# Shaping a minibinder against a putative amidase domain

We begin with a 74-residue minibinder that lays two helices and an N-terminal loop against its target, a putative amidase domain-containing protein from Bacilli. Nothing here is measured: the structures are predicted, and each outcome comes from comparing one computed interface with another.

The target: MPTYNRMAAVAYANRWWDSFNPEYPVFRDDCTNFISQCLRAGGAPMRGAPNRGQGWWMIGQPERWSYSWSVAHSLRWYLETSTQGLRATRVSSASELQLGDVIFYDFTGDGRIDHSTIVTRIEQGVPYVNAHTSNSSDRIYTYEDSSAYTPNMQYYYYHIEDEF

The starting design: LAMYAGLSDEEKVAEAKKDMRFILEQMIEIARQNGMPDYAADVLSAYRDYLGKNPFLSEEDRAEALAYAREKLQ

A model of the two together, with the target as the first chain:
Amino acid sequence: MPTYNRMAAVAYANRWWDSFNPEYPVFRDDCTNFISQCLRAGGAPMRGAPNRGQGWWMIGQPERWSYSWSVAHSLRWYLETSTQGLRATRVSSASELQLGDVIFYDFTGDGRIDHSTIVTRIEQGVPYVNAHTSNSSDRIYTYEDSSAYTPNMQYYYYHIEDEF
Amino acid sequence: LAMYAGLSDEEKVAEAKKDMRFILEQMIEIARQNGMPDYAADVLSAYRDYLGKNPFLSEEDRAEALAYAREKLQ
């Protein structure tokens, strides 16, 4: 039974946080594409190709991808609705997260998901994350030092299921 | 859906409409960033799928959202 390899996802996030893997597309707003690559490195199966509005998938030649692969709001929607393969459970606090889990950010509190990160270290129950756009490594999950931070910041914590 | 937990029925409909609008906007942005020619048909097809999966939208809501999307993509 395939399982989420959290250490492989973390290793990928630590390798590629400051560069681009040439096997994948590059977007100007790359945060979700980076998270998807990390999940894939952890063994998450692709589903739904070639329909861009279904599943979670990427094809390198010719380059095509689902919106859930590249768009933060769509990835969160997929994690909320998926019943097979890549699946997640929303948890209520950062202390419930494990390595390789995902956080979505709504910087202004208006309901729009603006950013996504992957947990690469946990210290005394506090997650640290890696991300693209802006490239970040080993950053405290709160993003309170970001120029985009506001007092209305909302965090959405997703525990990636161990089995696919 | 855990993202709608704790909302009243009216609030769920309002949030569903907002979420679908955000999805559409982000799909358009990423398609433009990627330089997709003729992306309008791909975006509209994907958006129709997202609207159909949202359990809080009526058929009238879906039709209105699609009409908005067609106008936005012209």
């Amino acid at each position: 039974m395939p399982t989420y390899n959290r250490m492989a996802a973390v290793a990928y996030a630590n390798r590629w946080w400051d560069s681009f893997n040439p096997e994948y597309p590059v977007f100007r707003d790359d945060c979700t594409n980076f998270i998807s690559q990390c999940l894939r490195a952890g063994g998450a199966p692709m589903r739904g190709a070639p329909n861009r509005g279904q599943g979670w998938w990427m094809i390198g030649q010719p380059e095509r991808w689902s919106y859930s692969w590249s768009v933060a709001h769509s990835l969160r929607w997929y994690l909320e609705t998926s019943t097979q393969g890549l699946r997640a459970t929303r948890v209520s606090s950062a202390s419930e997260l494990q390595l390789g889990d995902v956080i979505f950010y709504d910087f202004t509190g208006d309901g729009r998901i603006d950013h996504s990160t992957i947990v690469t270290r946990i210290e005394q129950g506090v997650p640290y994350v890696n991300a693209h756009t802006s490239n970040s490594s080993d950053r405290i999950y709160t993003y309170e030092d970001s120029s985009a931070y506001t007092p209305n910041m909302q965090y959405y914590y997703y525990h990636i299921e161990d089995e696919f | 859906l855990a993202m709608y937990a704790g909302l009243s029925d009216e609030e769920k409909v309002a949030e569903a409409k907002k979420d679908m609008r955000f999805i559409l906007e982000q799909m358009i942005e990423i398609a433009r960033q990627n330089g997709m020619p003729d992306y309008a048909a791909d975006v509209l097809s994907a958006y129709r799928d997202y609207l159909g999966k949202n359990p809080f939208l009526s058929e009238e809501d879906r039709a209105e959202a699609l009409a908005y999307a067609r106008e936005k993509l012209q």

The binder's N-terminal loop rests on the target's Arg76, Trp77 and Glu80. Helix 1 runs past the target's His73 to a hydrophobic patch made of Phe27, Trp65, Tyr67 and Val71. Helix 2 follows the target loop from Asn51 to Gln54 and also reaches Tyr67 and Trp77.

Each candidate is built on the best design so far, which we call the template, and is compared with it. Mutations always refer to the binder.

## The two helices

We first pair E29R with A46L, and the candidate comes out far behind in the prediction. In the template, the binder's Glu29 forms a salt bridge with the target's Arg112, and its Ala46 lies against the target's Tyr67. Now the binder cannot be placed with any confidence. Charge repulsion is possible, as is crowding by leucine, but we cannot separate the two.

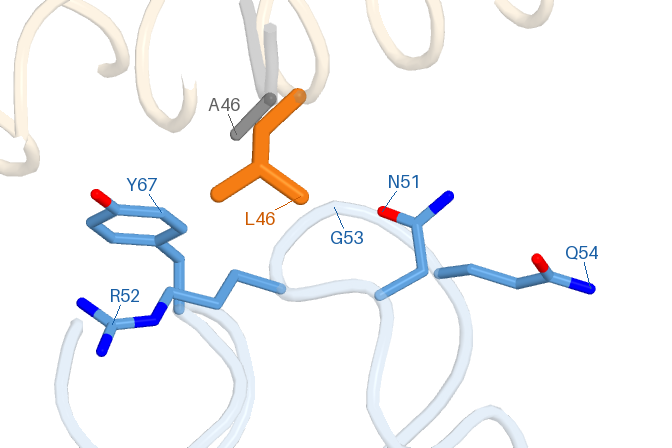
A46L beside the target's Asn51 to Gln54 and Tyr67, with the old side chain gray, the new one orange and target residues blue. These views use one predicted model apiece and draw its polar contacts as dashes; the text follows the consensus of the predictions, so the two can differ.

M27S with Y50H also falls far behind. The binder's Met27, on helix 1, covers the target's Tyr67, while its Tyr50, on helix 2, lies against the target's Gly53 and Trp77. Both replacements are smaller and more polar, and no reliable pose emerges. Lost hydrophobic surface is a plausible cause, at either position or both.

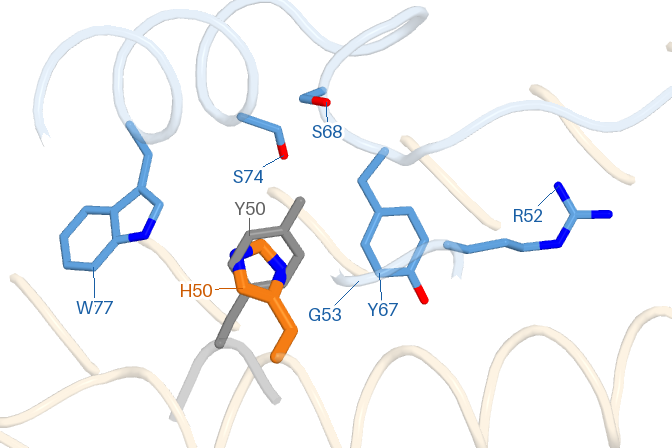
Y50H among the target's Gly53, Tyr67, Ser74 and Trp77.

K53R, on helix 2, comes out ahead in the prediction. Lysine donates a hydrogen bond to the backbone of the target's Gly53. Arginine keeps that bond and also leans on the target's Gln54, so its broad, flat guanidinium group probably adds useful contact at the same charge. This becomes the template.

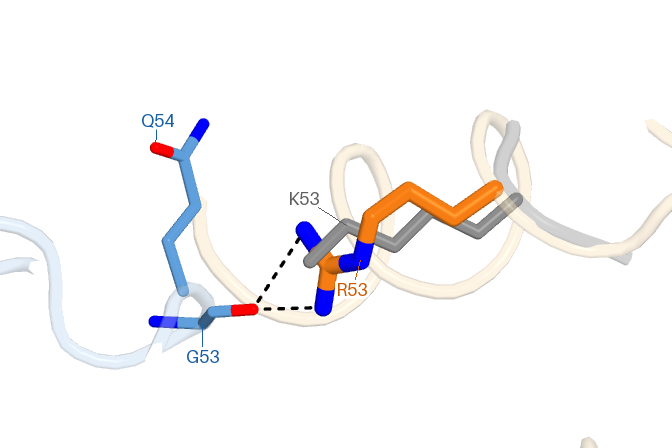
K53R next to the target's Gly53 and Gln54.

## The N-terminal loop and helix 1

Combining L1F and N34Q moves the design ahead. The binder's Leu1 touches the target's Trp77 and Glu80, and phenylalanine extends this to Thr81. At the end of helix 1, Asn34 touches only the target's Phe27 in this template, whereas the longer glutamine reaches Trp65 too. The binder's Met3 loses its contact with Trp77. Either added contact could explain the gain, and we carry both mutations forward.

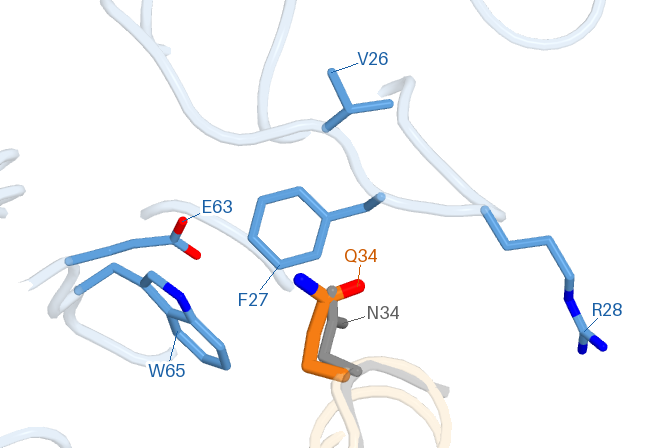
N34Q near the target's Phe27, Glu63 and Trp65.

With E29D, the prediction stays about level. The binder's Glu29 has no steady partner in this template, and the shorter aspartate finds a salt bridge with the target's Arg112. Exposed ion pairs often contribute little because water competes for both charges, which may apply here. We keep glutamate.

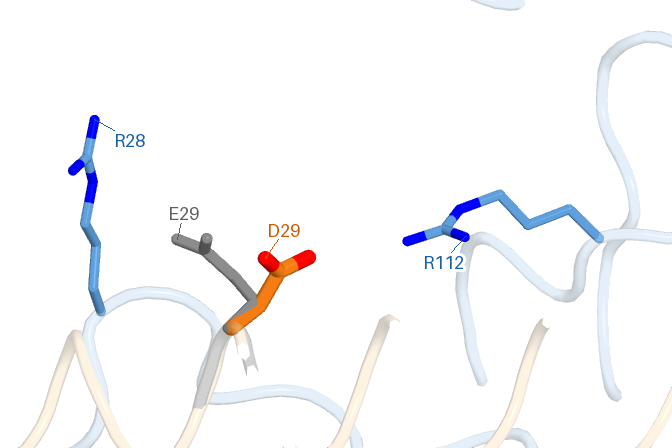
E29D with the target's Arg28 and Arg112.

## Contacts on either side of the target's Tyr67

Y50A together with R53K lands far behind. The binder's Tyr50 lies against the target's Gly53 and Trp77 and hydrogen-bonds to Ser74, while its Arg53 holds the target's Gly53 and Gln54. The candidate adopts another pose, with alanine grazing the target's Asn5 and lysine its Gly42 and Gly43. Lysine sat comfortably in the starting design, so suspicion falls on the missing ring, although this pair does not isolate it.

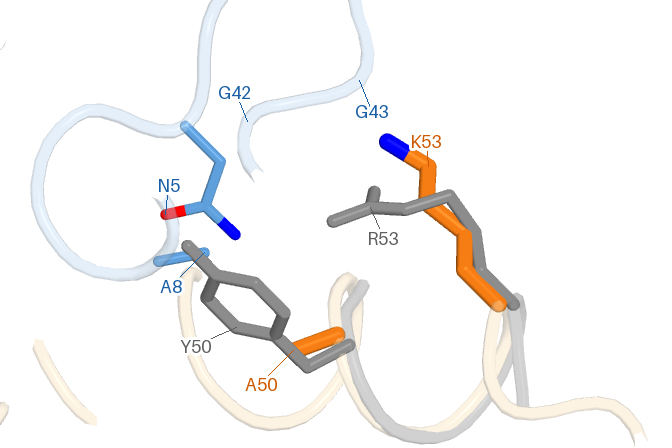
Y50A and R53K near the target's Asn5, Gly42 and Gly43, with the template overlaid on the candidate's pose.

Next is E29K, which comes out neither ahead nor behind. Where glutamate has no steady contact, lysine forms a salt bridge with the target's Asp29. Other contacts trade places: the binder's Asp19 gains a hydrogen bond to the target's His73, for example, while its Gln26 lets go of that residue. Position 29 seems to accept either charge, so charge reversal alone is a poor explanation for the earlier E29R and A46L result. The template stays.

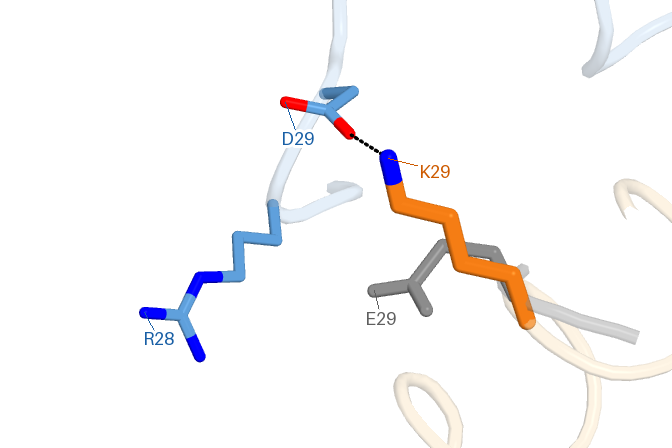
E29K with the target's Arg28 and Asp29.

The pair M3F and F22N comes out behind. The binder's Met3 touches the target's Arg76 and Glu80, with a backbone hydrogen bond to the latter, and its Phe22 rests on the target's His73, Gly111 and Arg112. In the new pose, Phe3 meets the target's Tyr24 and Asn22 its Arg15. A rigid ring may fit poorly at position 3, or asparagine may cover too little at 22.

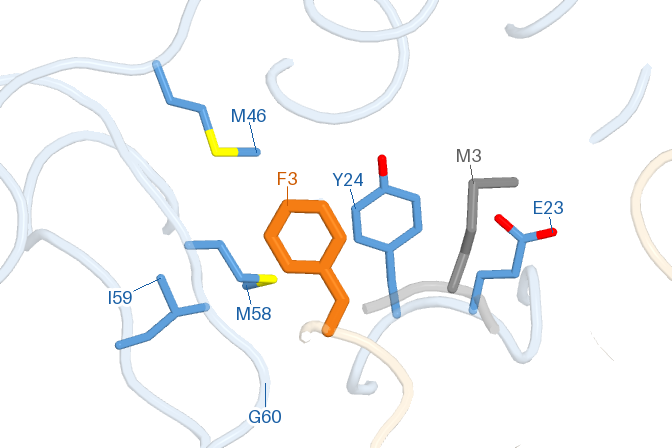
M3F near the target's Glu23, Tyr24 and Met58, with the template overlaid on the candidate's pose.

F22S with I30A puts the candidate far behind in the prediction. Besides removing the Phe22 ring, it trims the binder's Ile30, which nestles among the target's Phe27, Trp65, Tyr67 and Val71. Neither small replacement keeps a steady contact. The pose shifts, and the binder's Met3, Gln26 and Met36 lose contacts as well. Helix 1 appears to need bulk at one or both of these positions.

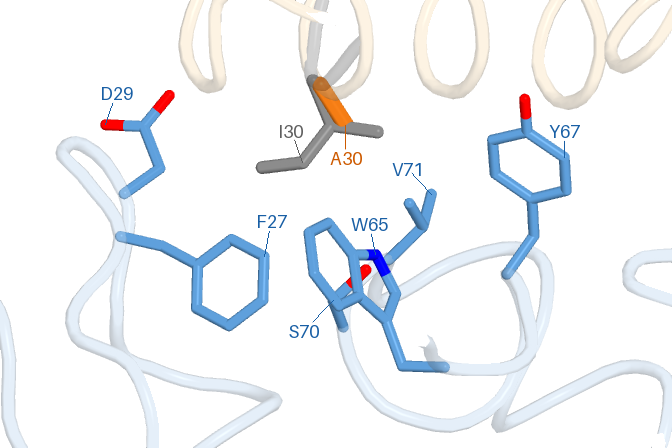
I30A facing the target's Phe27, Trp65, Tyr67 and Val71.

## Around the target's Trp77 and Arg52

On its own, F1M comes out far behind. Phenylalanine spreads over the target's Trp77, Glu80 and Thr81, whereas methionine only brushes the target's Val26 and Arg28 from a different pose. Leucine occupied the original site too, so an aromatic ring is not required. Perhaps methionine is too slender and flexible to settle the chain end, though the contacts hardly explain so large a drop.

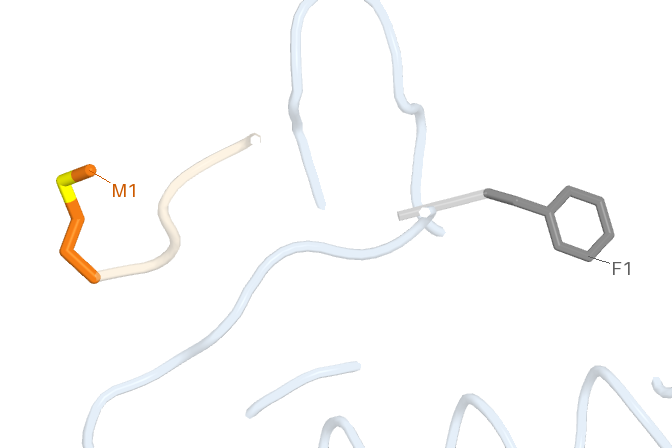
F1M, with the template overlaid on the candidate's pose and no target residue close enough to draw.

For D19L with D42S, the prediction is essentially a tie. The binder's Asp19, on helix 1, only skims the target's His73 and Gly111, but its Asp42, on helix 2, makes a salt bridge with the target's Arg52 and a hydrogen bond to Tyr67. The candidate docks differently, with Leu19 on the target's Arg15 and Ser42 just reaching Met7. A tie in another pose does not show that the original contacts are dispensable, and we keep the template.

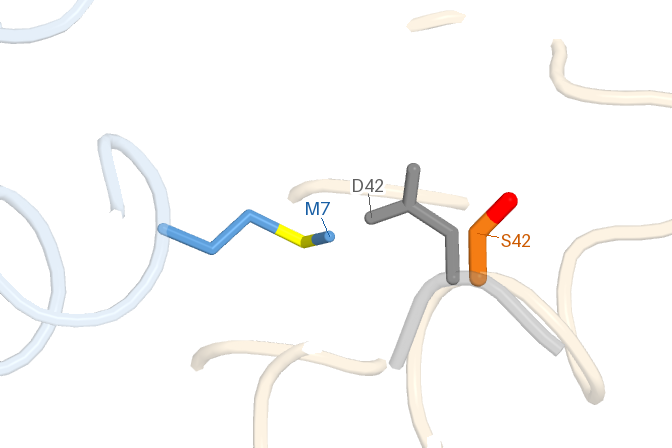
D42S near the target's Met7, with the template overlaid on the candidate's pose.

Y50F slips behind in the prediction. Phenylalanine still lies against the target's Gly53 and Trp77, and it touches Tyr67 and Ser74, but it cannot make tyrosine's hydrogen bond to Ser74. Since only the hydroxyl is removed, we can infer that this polar group contributes something the ring alone cannot supply.

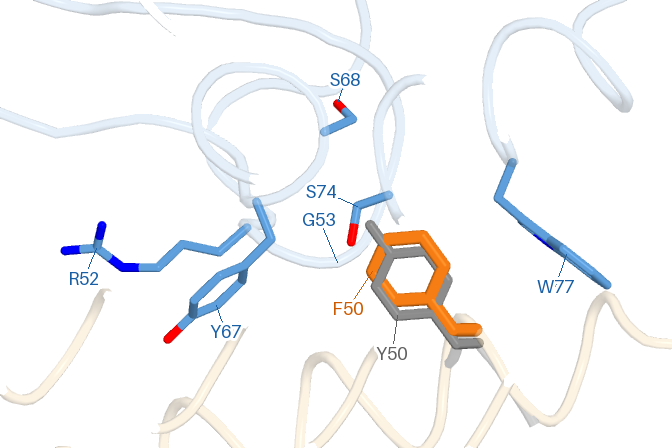
Y50F among the target's Gly53, Tyr67, Ser74 and Trp77.

The candidate carrying V43Y trails far behind. Valine, on helix 2, makes only glancing contact with the target's Tyr67, and with tyrosine in its place there is no dependable pose. The large ring may crowd the interface or disturb the binder's own helices. A light contact need not mean there is room to spare.

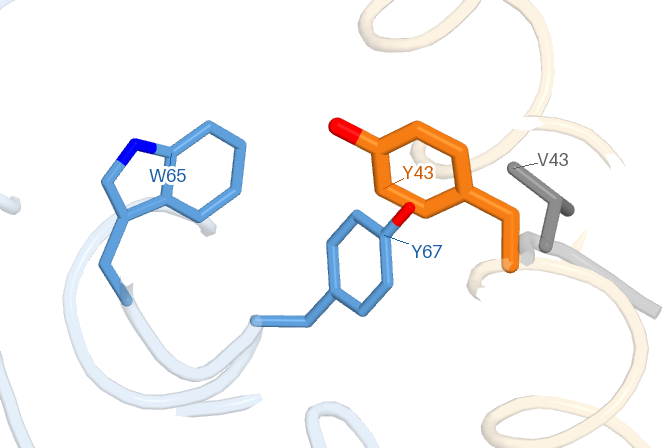
V43Y near the target's Trp65 and Tyr67, with the candidate overlaid on the template's pose.

F1K and M3H together come out behind. They replace the two hydrophobic side chains that the N-terminal loop lays along the target's helix from Arg76 to Thr81. The binder moves, leaving Lys1 without a steady partner and His3 faintly touching the target's Glu23. This stretch seems to prefer nonpolar cover despite its charged residues, though we cannot apportion the loss.

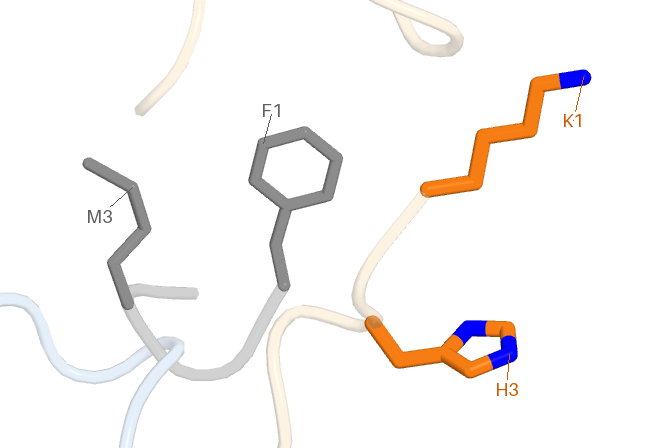
F1K and M3H, with the template overlaid on the candidate's pose and no target residue close enough to draw.

## From the target's Arg28 to His73 and beyond

Q33R leaves the design far behind. Glutamine, late in helix 1, rests against the target's Arg28 and hydrogen-bonds to the target's Asp29. Arginine keeps neither contact and merely grazes the target's Arg121. A longer, positive side chain may be unwelcome beside Arg28, even with an aspartate nearby.

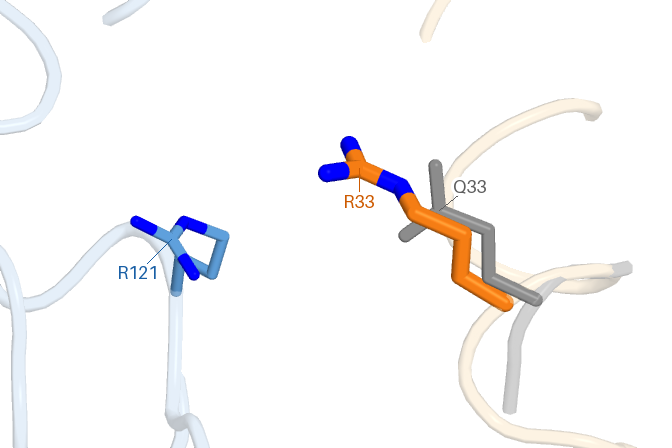
Q33R near the target's Arg121, with the template overlaid on the candidate's pose.

With I23M, the candidate comes out ahead. Isoleucine on helix 1 touches the target's His73 and Trp77, and methionine keeps both while adding Ser74. Elsewhere, the binder's Met3 regains the target's Trp77, its Phe22 reaches Asp110 and its Ala46 meets Arg52. The longer, unbranched side chain probably follows this surface better and lets its neighbours settle. We adopt it as the template.

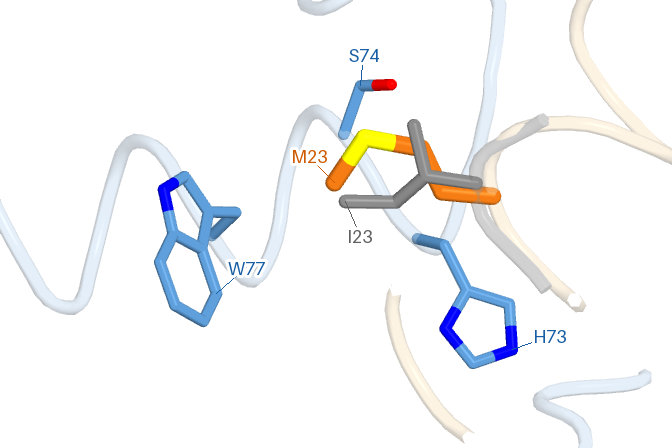
I23M against the target's His73, Ser74 and Trp77.

Q26P with M36I makes no real difference to the prediction. The binder's Gln26 touches the target's Val71 and His73 and hydrogen-bonds to the backbone of His73 and Ile113. Proline retains only Val71. In the loop after helix 1, isoleucine keeps methionine's contacts with the target's Arg52 and Trp65. The binder's Ala31 gains the target's Tyr67, while its Ile30 loses Val71 and its Glu29 loses a salt bridge to Arg28. Proline usually strains a helix, and these contacts do not explain the tie. Neither mutation is kept.

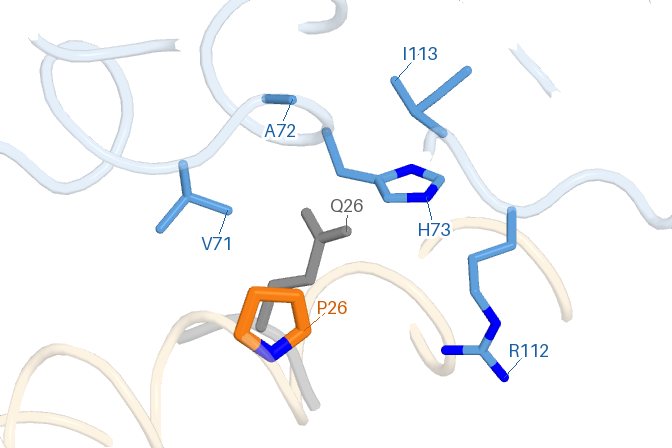
Q26P beside the target's Val71, His73 and Ile113.

D42N drops behind in the prediction. Aspartate pairs with the target's Arg52 and hydrogen-bonds to Tyr67, whereas asparagine, similar in shape but neutral, ends up brushing the target's Met7 in another pose. The Ser42 candidate also moves, which suggests that the negative charge helps hold helix 2 at this site.

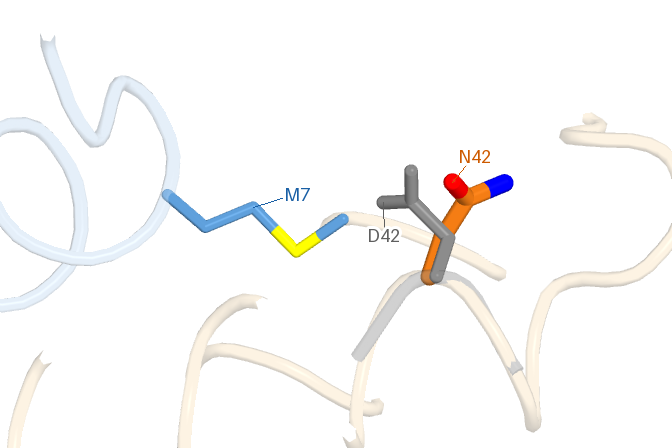
D42N near the target's Met7, with the template overlaid on the candidate's pose.

Q26H comes out far behind. Glutamine's hydrogen bonds to the backbone of the target's His73 and Ile113 disappear, and the binder relocates, with histidine against the target's Ala11, Asn14 and Arg15. The proline candidate lacks those bonds too and holds level, so their loss is an incomplete explanation. The rigid imidazole ring may simply fit this space badly.

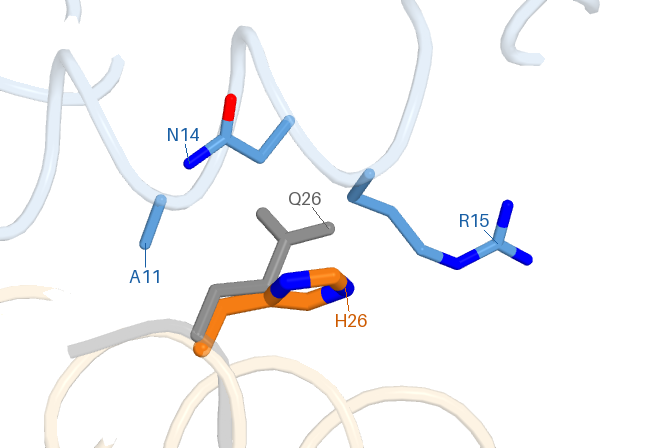
Q26H near the target's Ala11, Asn14 and Arg15, with the template overlaid on the candidate's pose.

## The whole interface

The best design carries L1F, I23M, N34Q and K53R. It comes out far ahead of the starting design, and its interface is predicted with confidence.

Its sequence: FAMYAGLSDEEKVAEAKKDMRFMLEQMIEIARQQGMPDYAADVLSAYRDYLGRNPFLSEEDRAEALAYAREKLQ

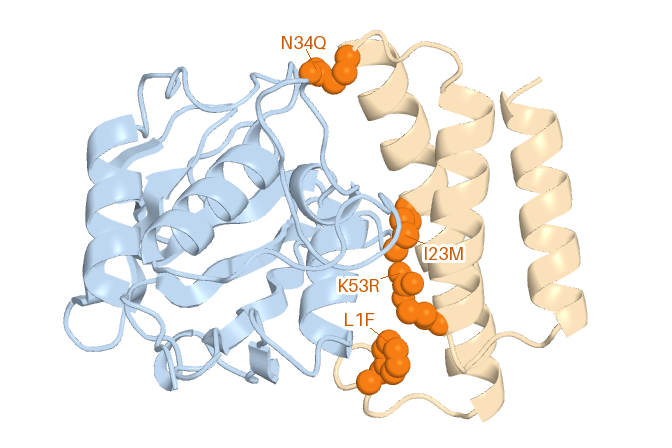
The final complex, with the target pale blue, the binder pale orange and side chains that differ from the start as orange spheres.

So what does this target want from a binder? The predictions favor nonpolar cover along the target's helix from His73 to Thr81, supplied by the binder's Phe1, Met3, Phe22 and Met23. They also favor keeping the binder's Met27 and Ile30 over the patch around the target's Tyr67, with Gln34 at its edge, although the evidence for positions 3, 22, 27, 30 and 34 comes only from paired mutations.

On helix 2, the favored side chains are aspartate at 42 for the target's Arg52, tyrosine with its hydroxyl at 50, and arginine at 53 for the target's Gly53 and Gln54. On helix 1, glutamine suits positions 26 and 33, while position 29 tolerates either charge.

The predictions argue against methionine at position 1, histidine at 26, arginine at 33, a neutral residue at 42 and a large ring at 43, and they suggest caution about enlarging Ala46. Above all, they favor keeping the hydrophobic contacts intact and extending them with modest changes of shape.